# Side-chain swaps in a minibinder against bacterial 3-hydroxyacyl-ACP dehydratase

Target, bacterial 3-hydroxyacyl-ACP dehydratase: MSVAIEALIPHRPPMRWIDSLIDCTDTTATATAFFDAEHFAVANGVVSETALVECVAQTVAAALGQRARTRGHSGNAGIGNTGMLAAVSNFQIHSPVPAGKPLRIDVREVKRLGPMLMVTGTVSCDGELIASGELTLYA

Starting binder: MPLYTLRIKPVYDPDILDNPYNEVPALMAAVPVGRGNDEEVLEEAVEAVKEVAREAKAEGKTPVEIAMAVNKFVKERLQ

A model of the two together, with the target as the first chain:
């Protein structure tokens, strides 16, 4: 998968926090992210917890955009269709997230009820689990 | 076993930012579970985030700058 993220989601620097969508199925997706030490979401060399939540949300949005492009949709129906993060549940931090290391974000669709999409997400670094949680988004 | 669990609530106020706004990360309040994690503590955090965002908007900050200010505030509050 090598489509530029900017074609999949409306976020732009400094607010686009995922770098690429490296895998996408009908119900799962994987993205990469990287925060250098000067990023505003970094304090004392550690990426903020809410930035990790946003990485998961942007990965879901990118996946929806990629799936819409694959089905031949155009316009905003495929980009930014998840316009609202409605809820976050059970967001667990397993270790501090160091700036300066590549992150992997994995999401999986759990349930879809009309415009409401429920997903699980994980963030990992060097193969170790960093954070996990459940997100609910409205499209 | 996690090191800790957070209670996180997205913060939306149309007088600050439009609800369908998707170019800026969601504004979020966050509090640790087990450190006064009743509903009142989370709602106090939500109101604090709104106050920071309203102040930034009143100063003429852009949506990007509002999101940056809230992110910094929440990081500092969690530390």
């Amino acid at each position: 998968m090598s489509v530029a993220i900017e074609a999949l989601i409306p976020h732009r620097p400094p607010m686009r926090w995922i770098d690429s969508l490296i895998d996408c199925t009908d119900t799962t997706a994987t993205a990469t992210a990287f925060f250098d030490a000067e990023h505003f979401a970094v304090a004392n060399g550690v990426v903020s917890e809410t930035a990790l939540v946003e990485c998961v949300a942007q990965t879901v949005a990118a996946a929806l955009g990629q799936r819409a492009r694959t089905r031949g949709h155009s316009g905003n129906a495929g980009i930014g269709n998840t316009g609202m993060l409605a809820a976050v549940s059970n967001f667990q931090i397993h270790s501090p997230v160091p700036a300066g290391k590549p992150l992997r974000i994995d999401v999986r669709e759990v349930k879809r009820l009309g415009p409401m999409l429920m997903v699980t997400g994980t963030v990992s670094c060097d193969g170790e689990l960093i954070a996990s949680g459940e997100l609910t988004l409205y499209a | 076993m996690p090191l800790y669990t957070l209670r996180i609530k997205p913060v939306y106020d149309p007088d600050i930012l439009d609800n369908p706004y998707n170019e800026v990360p969601a504004l979020m309040a966050a509090v640790p579970v087990g450190r006064g994690n009743d509903e009142e503590v989370l709602e106090e955090a939500v109101e604090a985030v709104k106050e920071v965002a309203r102040e930034a908007k009143a100063e003429g900050k852009t949506p990007v700058e509002i999101a940056m200010a809230v992110n910094k505030f929440v990081k500092e509050r969690l530390q």

All structures here are computed rather than measured, so every effect on binding is a prediction.

## 1. P20Y+A26K

The predicted effect of P20Y+A26K on binding is neutral. Binder loop position 20 makes no lasting contact with either side chain. K26 gives up the alanine's backbone hydrogen bond to target E54 and its packing on target L85, apparently at little cost. The starting binder remains the template.

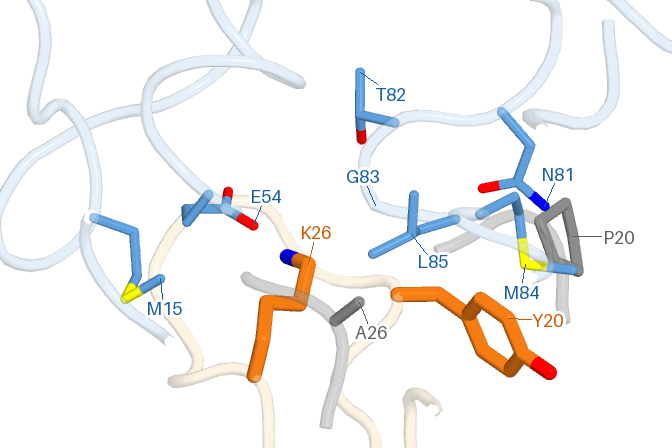
A26K and P20Y with target E54, T82, G83 and L85; old side chains are gray, new ones orange and target residues blue. These views use one predicted model apiece and draw its polar contacts as dashes; the text goes by what most predictions agree on, which may be fewer bonds.

## 2. L3I+P10I

Once L3I+P10I is adopted, the binder is predicted to bind more loosely, so the template stays. Both swaps lie in its first strand. I3 loses the leucine's backbone hydrogen bond to target I93, while I10 keeps target L85 and A86 but loses A87. Weaker strand pairing may be responsible.

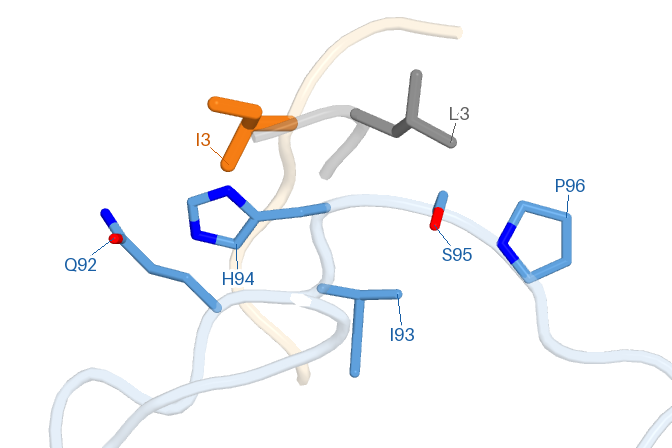
L3I with target Q92, I93, H94 and S95.

## 3. M1E+N71A

Introducing M1E+N71A is expected to leave binding intact. Binder residue 1 only grazes target H94 in either form. In the second helix, A71 still packs on target F40 but loses A41 and the hydrogen bond to T50, suggesting that this bond is dispensable. Neither swap is kept.

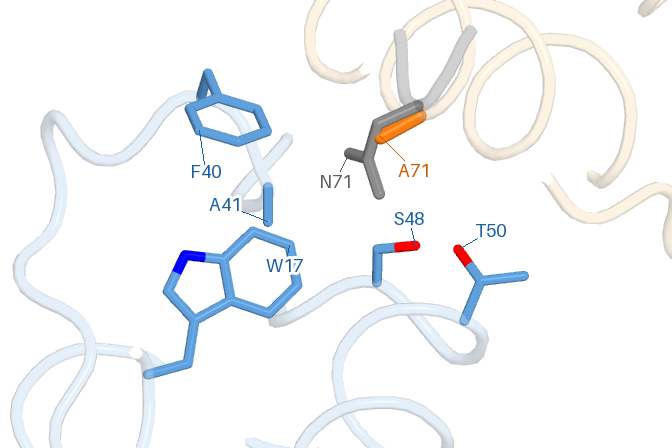
N71A with target F40, A41 and T50.

## 4. M1W+P2W

The modeled effect of M1W+P2W on binding is detrimental, and both swaps are dropped. W1 finds no stable contact, and W2 loses the proline's packing on target Q92 and H94. Binder L3 also loses its backbone bond to target I93, so the bulky rings may unsettle the start of the strand.

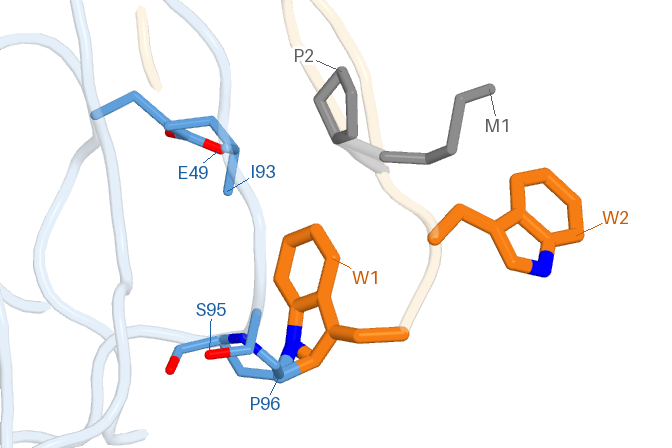
M1W and P2W with target I93, S95 and P96, the old binder overlaid on the new pose.

## 5. M68E+N71Q

With M68E+N71Q in place, the binder is predicted to bind as before. In the second helix, E68 keeps target F40 but loses M15. The longer amide of Q71 reaches target W17 and hydrogen-bonds to S48 as well as T50. Gains and losses may cancel, and the template is unchanged.

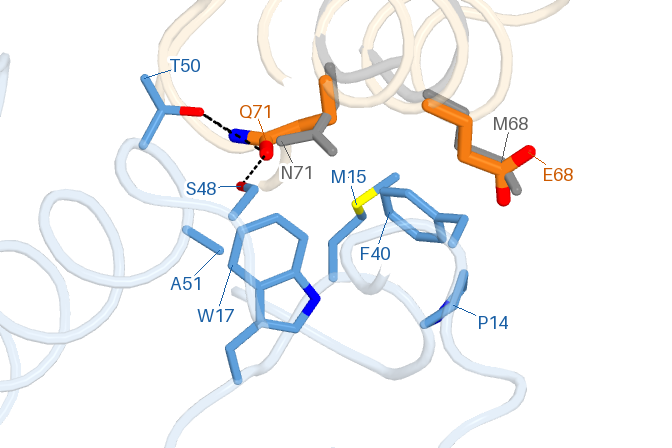
M68E and N71Q with target M15, W17, F40, S48 and T50.

## 6. P25M+L78V

Introducing P25M+L78V is expected to lower binding sharply, and neither swap is kept. Binder loop residue P25 packs on target M15, W17 and E54, whereas M25 has no lasting contact and the binder shifts position. Helix residue 78 loses only a marginal touch on target E49, making the proline the likelier cause.

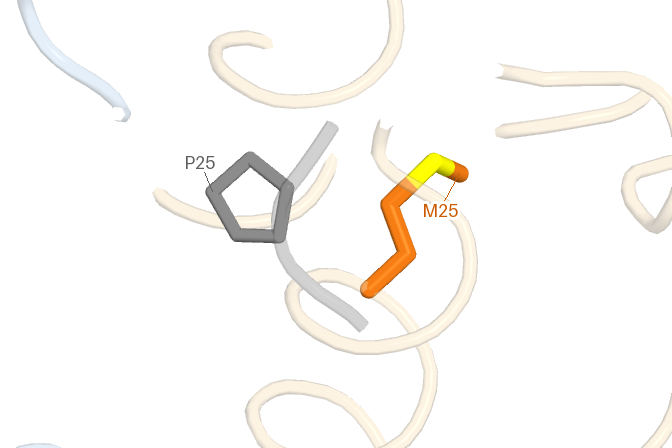
P25M, with the old binder overlaid on the new pose.

## 7. Y12I+A67F

The computed effect of Y12I+A67F on binding is neutral, leaving the template unchanged. In the loop after the binder's first strand, I12 retains target M84 but loses the tyrosine's packing and hydrogen bond with L85. In the second helix, F67 spreads over target M15, W17 and F40, which may compensate.

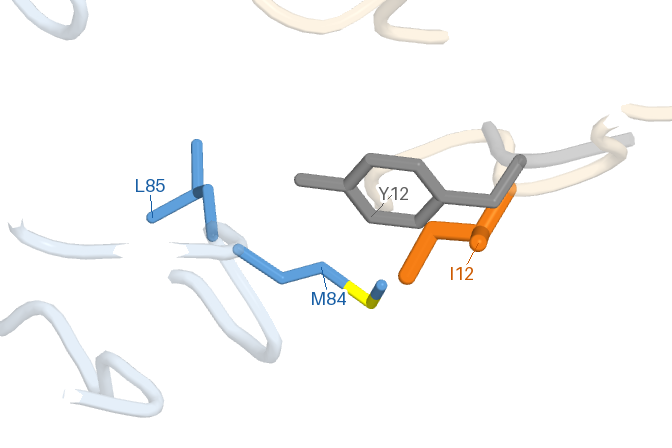
Y12I with target M84 and L85.

## 8. V24L+A67T

Once V24L+A67T is adopted, the binder is predicted to bind more tightly, and this variant becomes the template. T67 turns the alanine's glancing contact with target M15 into packing, while loop residue L24 brushes target H11, M15 and E54. Better cover of the nonpolar M15 may explain the gain, though the swaps cannot be separated. Binder N71 loses its bond to target T50, again suggesting that it is dispensable.

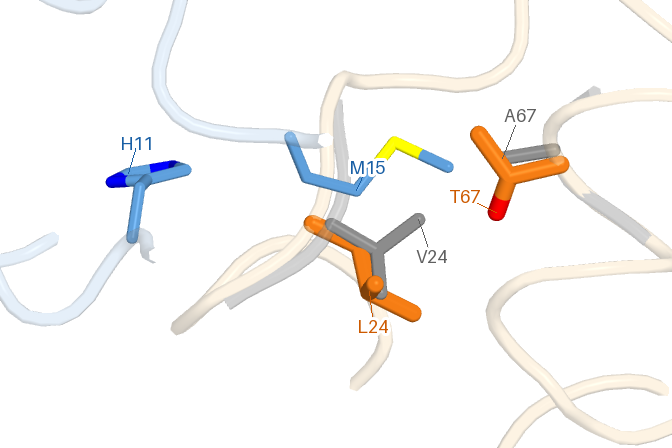
V24L and A67T with target H11 and M15.

## 9. N22W+E23Y

Introducing N22W+E23Y is expected to leave binding intact. Within the binder loop, W22 takes up packing on target P10 while Y23 gives up the glutamate's packing there. The contact seems simply to pass between neighbors, and the template carrying V24L+A67T stands.

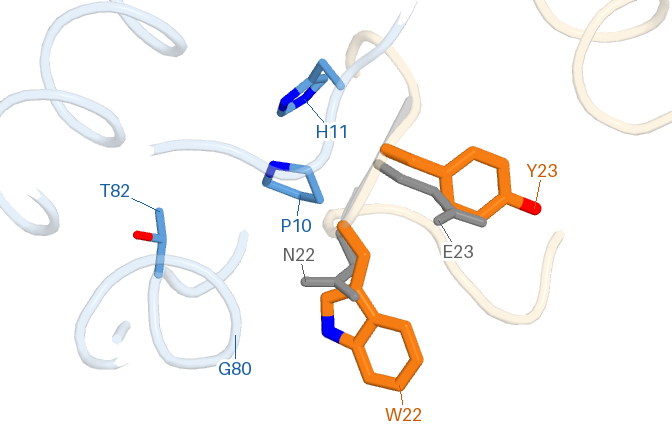
N22W and E23Y with target P10, H11 and T82.

## 10. L24G+V64P

The predicted effect of L24G+V64P on binding is detrimental, so neither is retained. G24 grazes the same target residues as leucine, and P64 adds target P14 to M15, although binder E23 leaves target P10. These contacts explain little. Glycine may loosen the loop, or proline may strain the second helix.

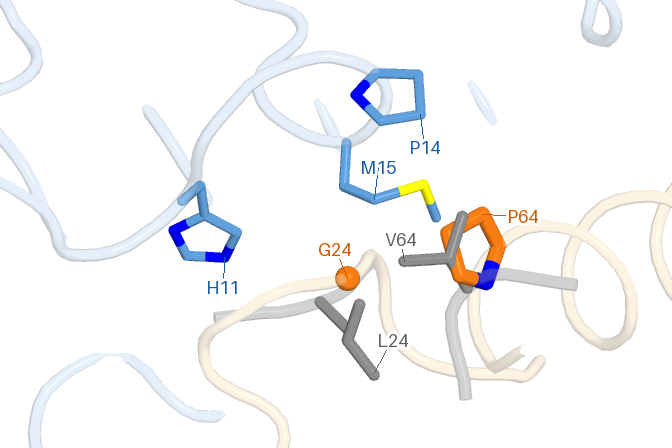
L24G and V64P with target H11, P14 and M15.

## 11. L3N+L24F

With L3N+L24F in place, the binder is predicted to bind more loosely, and the template stays. N3 hydrogen-bonds to target H94 but loses the leucine's packing and backbone bond to target I93. Binder P2 also leaves target Q92 and H94. F24 contacts no more than leucine does, so the fault plausibly lies at the strand end, as with L3I.

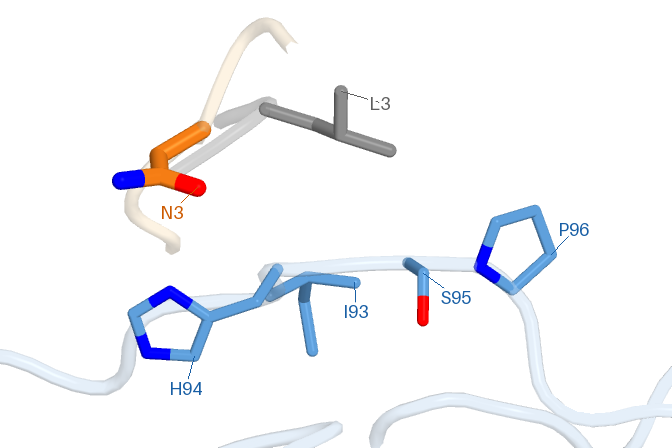
L3N with target I93, H94 and S95.

## 12. P10A+K75R

Introducing P10A+K75R is expected to raise binding, and both swaps join the template. Unlike proline, alanine has a backbone NH to donate, and A10 forms a backbone hydrogen bond with target A86. Binder I8 gains another with target V88 and packs on V53.

In the second helix, R75 keeps the lysine's bond to the target F40 backbone and its packing on A43 and S48, but loses V42. Extended strand pairing is the likelier source of the gain, though neither swap is tested alone.

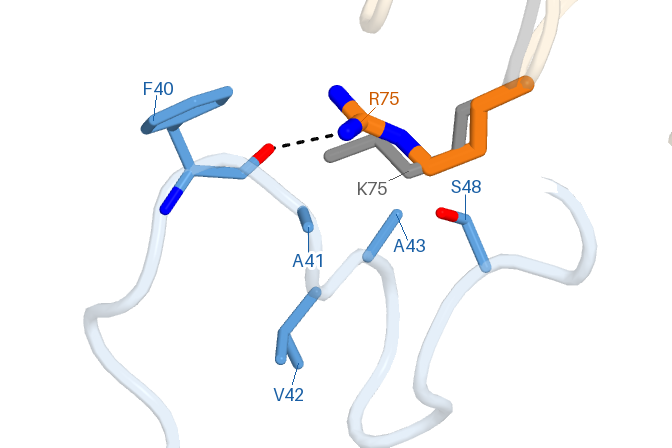
K75R with target F40, V42, A43 and S48.

## 13. L6F+P25H

The modeled effect of L6F+P25H on binding is strongly detrimental, and both are discarded. F6 keeps its backbone bond to target F91 and adds packing on V53, F91 and I93, while H25 retains the proline's partners. However, binder I8 loses target F91, and binder N22 loses target H11 and M84. The larger rings may displace their neighbors, although the contacts do not account for so large a drop.

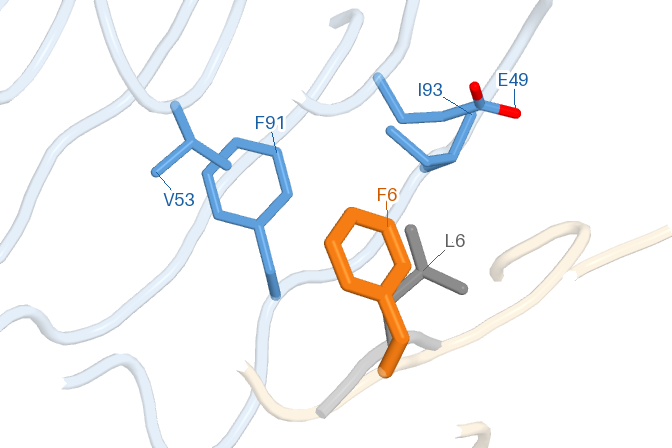
L6F with target E49, V53, F91 and I93.

## 14. N22F+P25A

Once N22F+P25A is adopted, the binder is predicted to bind far more loosely, and it cannot be placed reliably on the target. In the template, which stays, N22 contacts target H11 and M84, and P25 rests on target M15, W17 and E54. An aromatic residue at 22 was tolerated in variant 9, so suspicion falls on the lost proline.

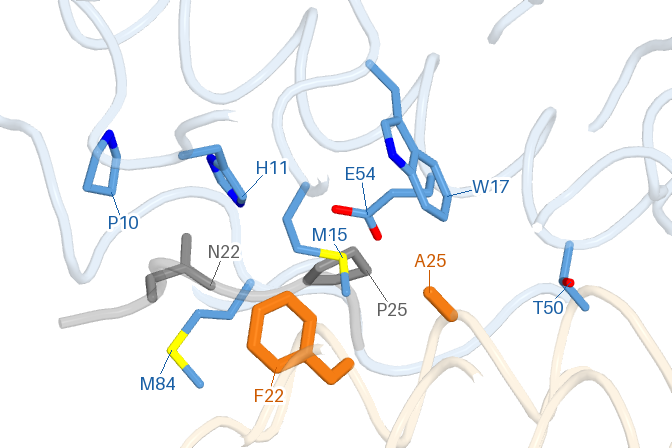
N22F and P25A with target H11, M15, W17, E54 and M84, the variant overlaid on the template's pose.

## 15. P25M+K72W

Introducing P25M+K72W is expected to lower binding, so the template stands. Helix position 72 stays clear of the target. M25 now keeps the proline's partners and adds target F40, yet binder N22 loses target H11 and M84, and binder M68 loses target M15. Proline's ring may shape this loop in a way that packing alone cannot replace.

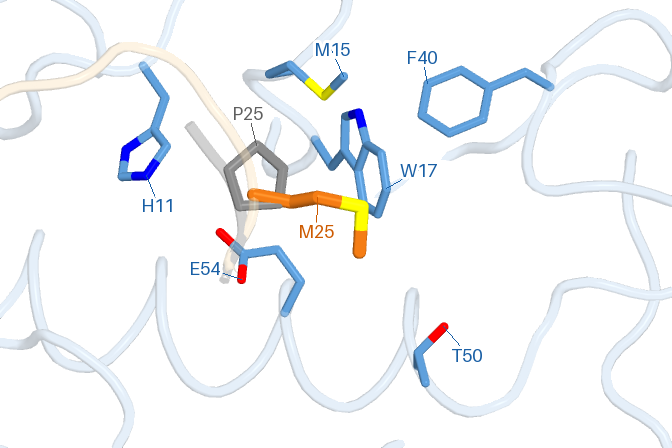
P25M with target M15, W17, F40 and E54.

## 16. R7L+E23L

The computed effect of R7L+E23L on binding is strongly detrimental, with no dependable bound structure, and both swaps are dropped. Strand residue R7 only skims target V88 and S89, and loop residue E23 skims target P10, H11, R12 and M15. Such light contacts do not explain the result. Replacing charged residues with leucine may disturb the binder itself.

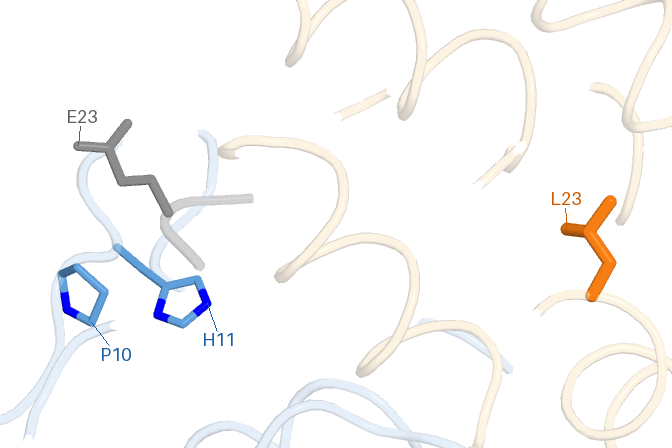
E23L with target P10 and H11, the variant overlaid on the template's pose.

## 17. L3K+L6G

With L3K+L6G in place, the binder is predicted to bind far more loosely, and neither swap is kept. K3 and G6 lose the leucines' packing and their backbone bonds to target I93 and F91, respectively. The binder shifts, and its I8 loses the bond to target V88. The strand pairing appears to unravel, consistent with glycine's poor strand propensity.

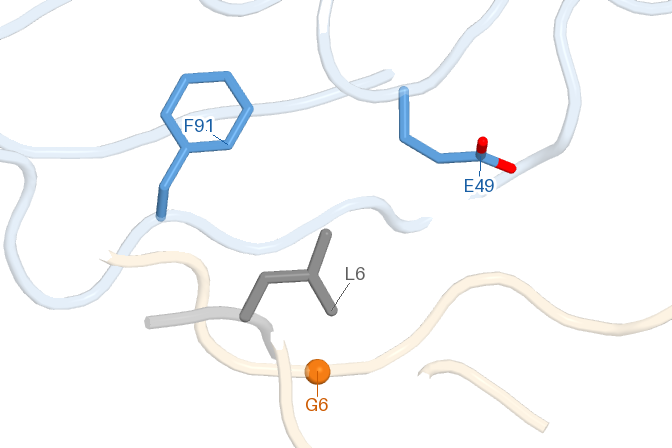
L6G with target E49 and F91.

## 18. R7Q+E23D

Introducing R7Q+E23D is expected to lower binding, leaving the template in place. Both new residues remain polar and only brush the target, though the shorter D23 no longer reaches target R12. Binder I8 loses target V53, and binder N22 loses target H11 and M84, so the cost may be indirect.

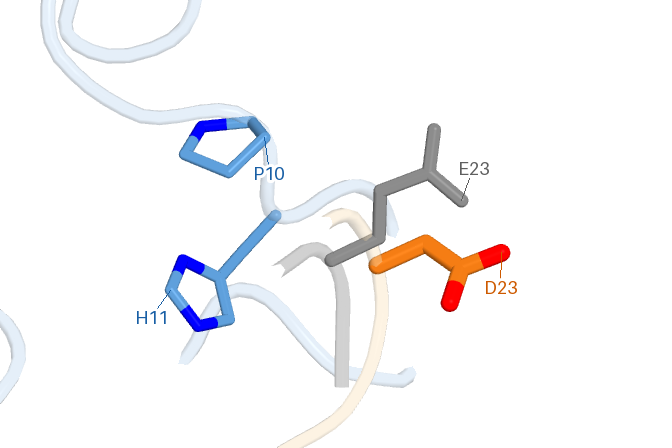
E23D with target P10 and H11.

## 19. Y4M+L24P

The predicted effect of Y4M+L24P on binding is detrimental, and neither swap is retained. Strand residue M4 preserves the packing and the backbone bond to target I93, but lacks the tyrosine hydroxyl and loses the hydrogen bond to target E49. In the loop, P24 only grazes target M15, where leucine packs in this template. Either loss could contribute.

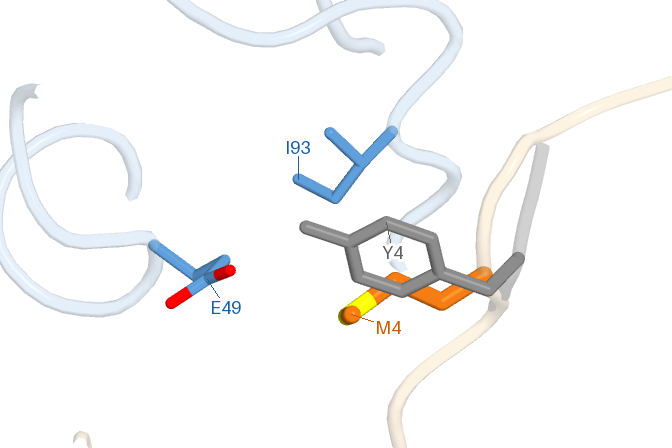
Y4M with target E49 and I93.

## Final design and target preferences

The best design is variant 12, which carries P10A+V24L+A67T+K75R and is predicted to bind far better than the starting binder, with a confidently modeled interface.

Final binder: MPLYTLRIKAVYDPDILDNPYNELPALMAAVPVGRGNDEEVLEEAVEAVKEVAREAKAEGKTPVEITMAVNKFVRERLQ

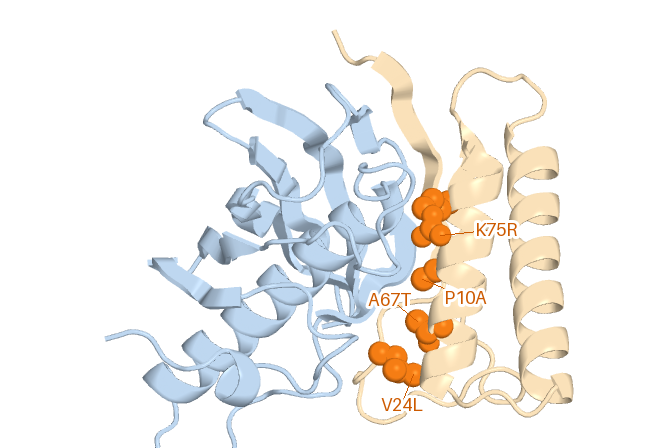
The final complex, with the target pale blue, the binder pale orange and side chains that differ from the start as orange spheres.

The predictions favor a binder strand paired along target A86, V88, F91 and I93. They support leucine at binder positions 3 and 6, tyrosine at 4 to hydrogen-bond with target E49, isoleucine at 8, and a small residue with a free backbone NH at 10.

Around target M15, W17 and F40, they favor proline at binder position 25 and moderately sized side chains such as L24 and T67. R75 caps the target F40 backbone, while position 71 tolerates alanine or glutamine.

Because the swaps come in pairs, individual preferences remain inferences. The predictions argue against replacing binder P25, L3 or L6, crowding the N-terminus with tryptophans, or changing R7 and E23 together, even when the new side chains add contacts.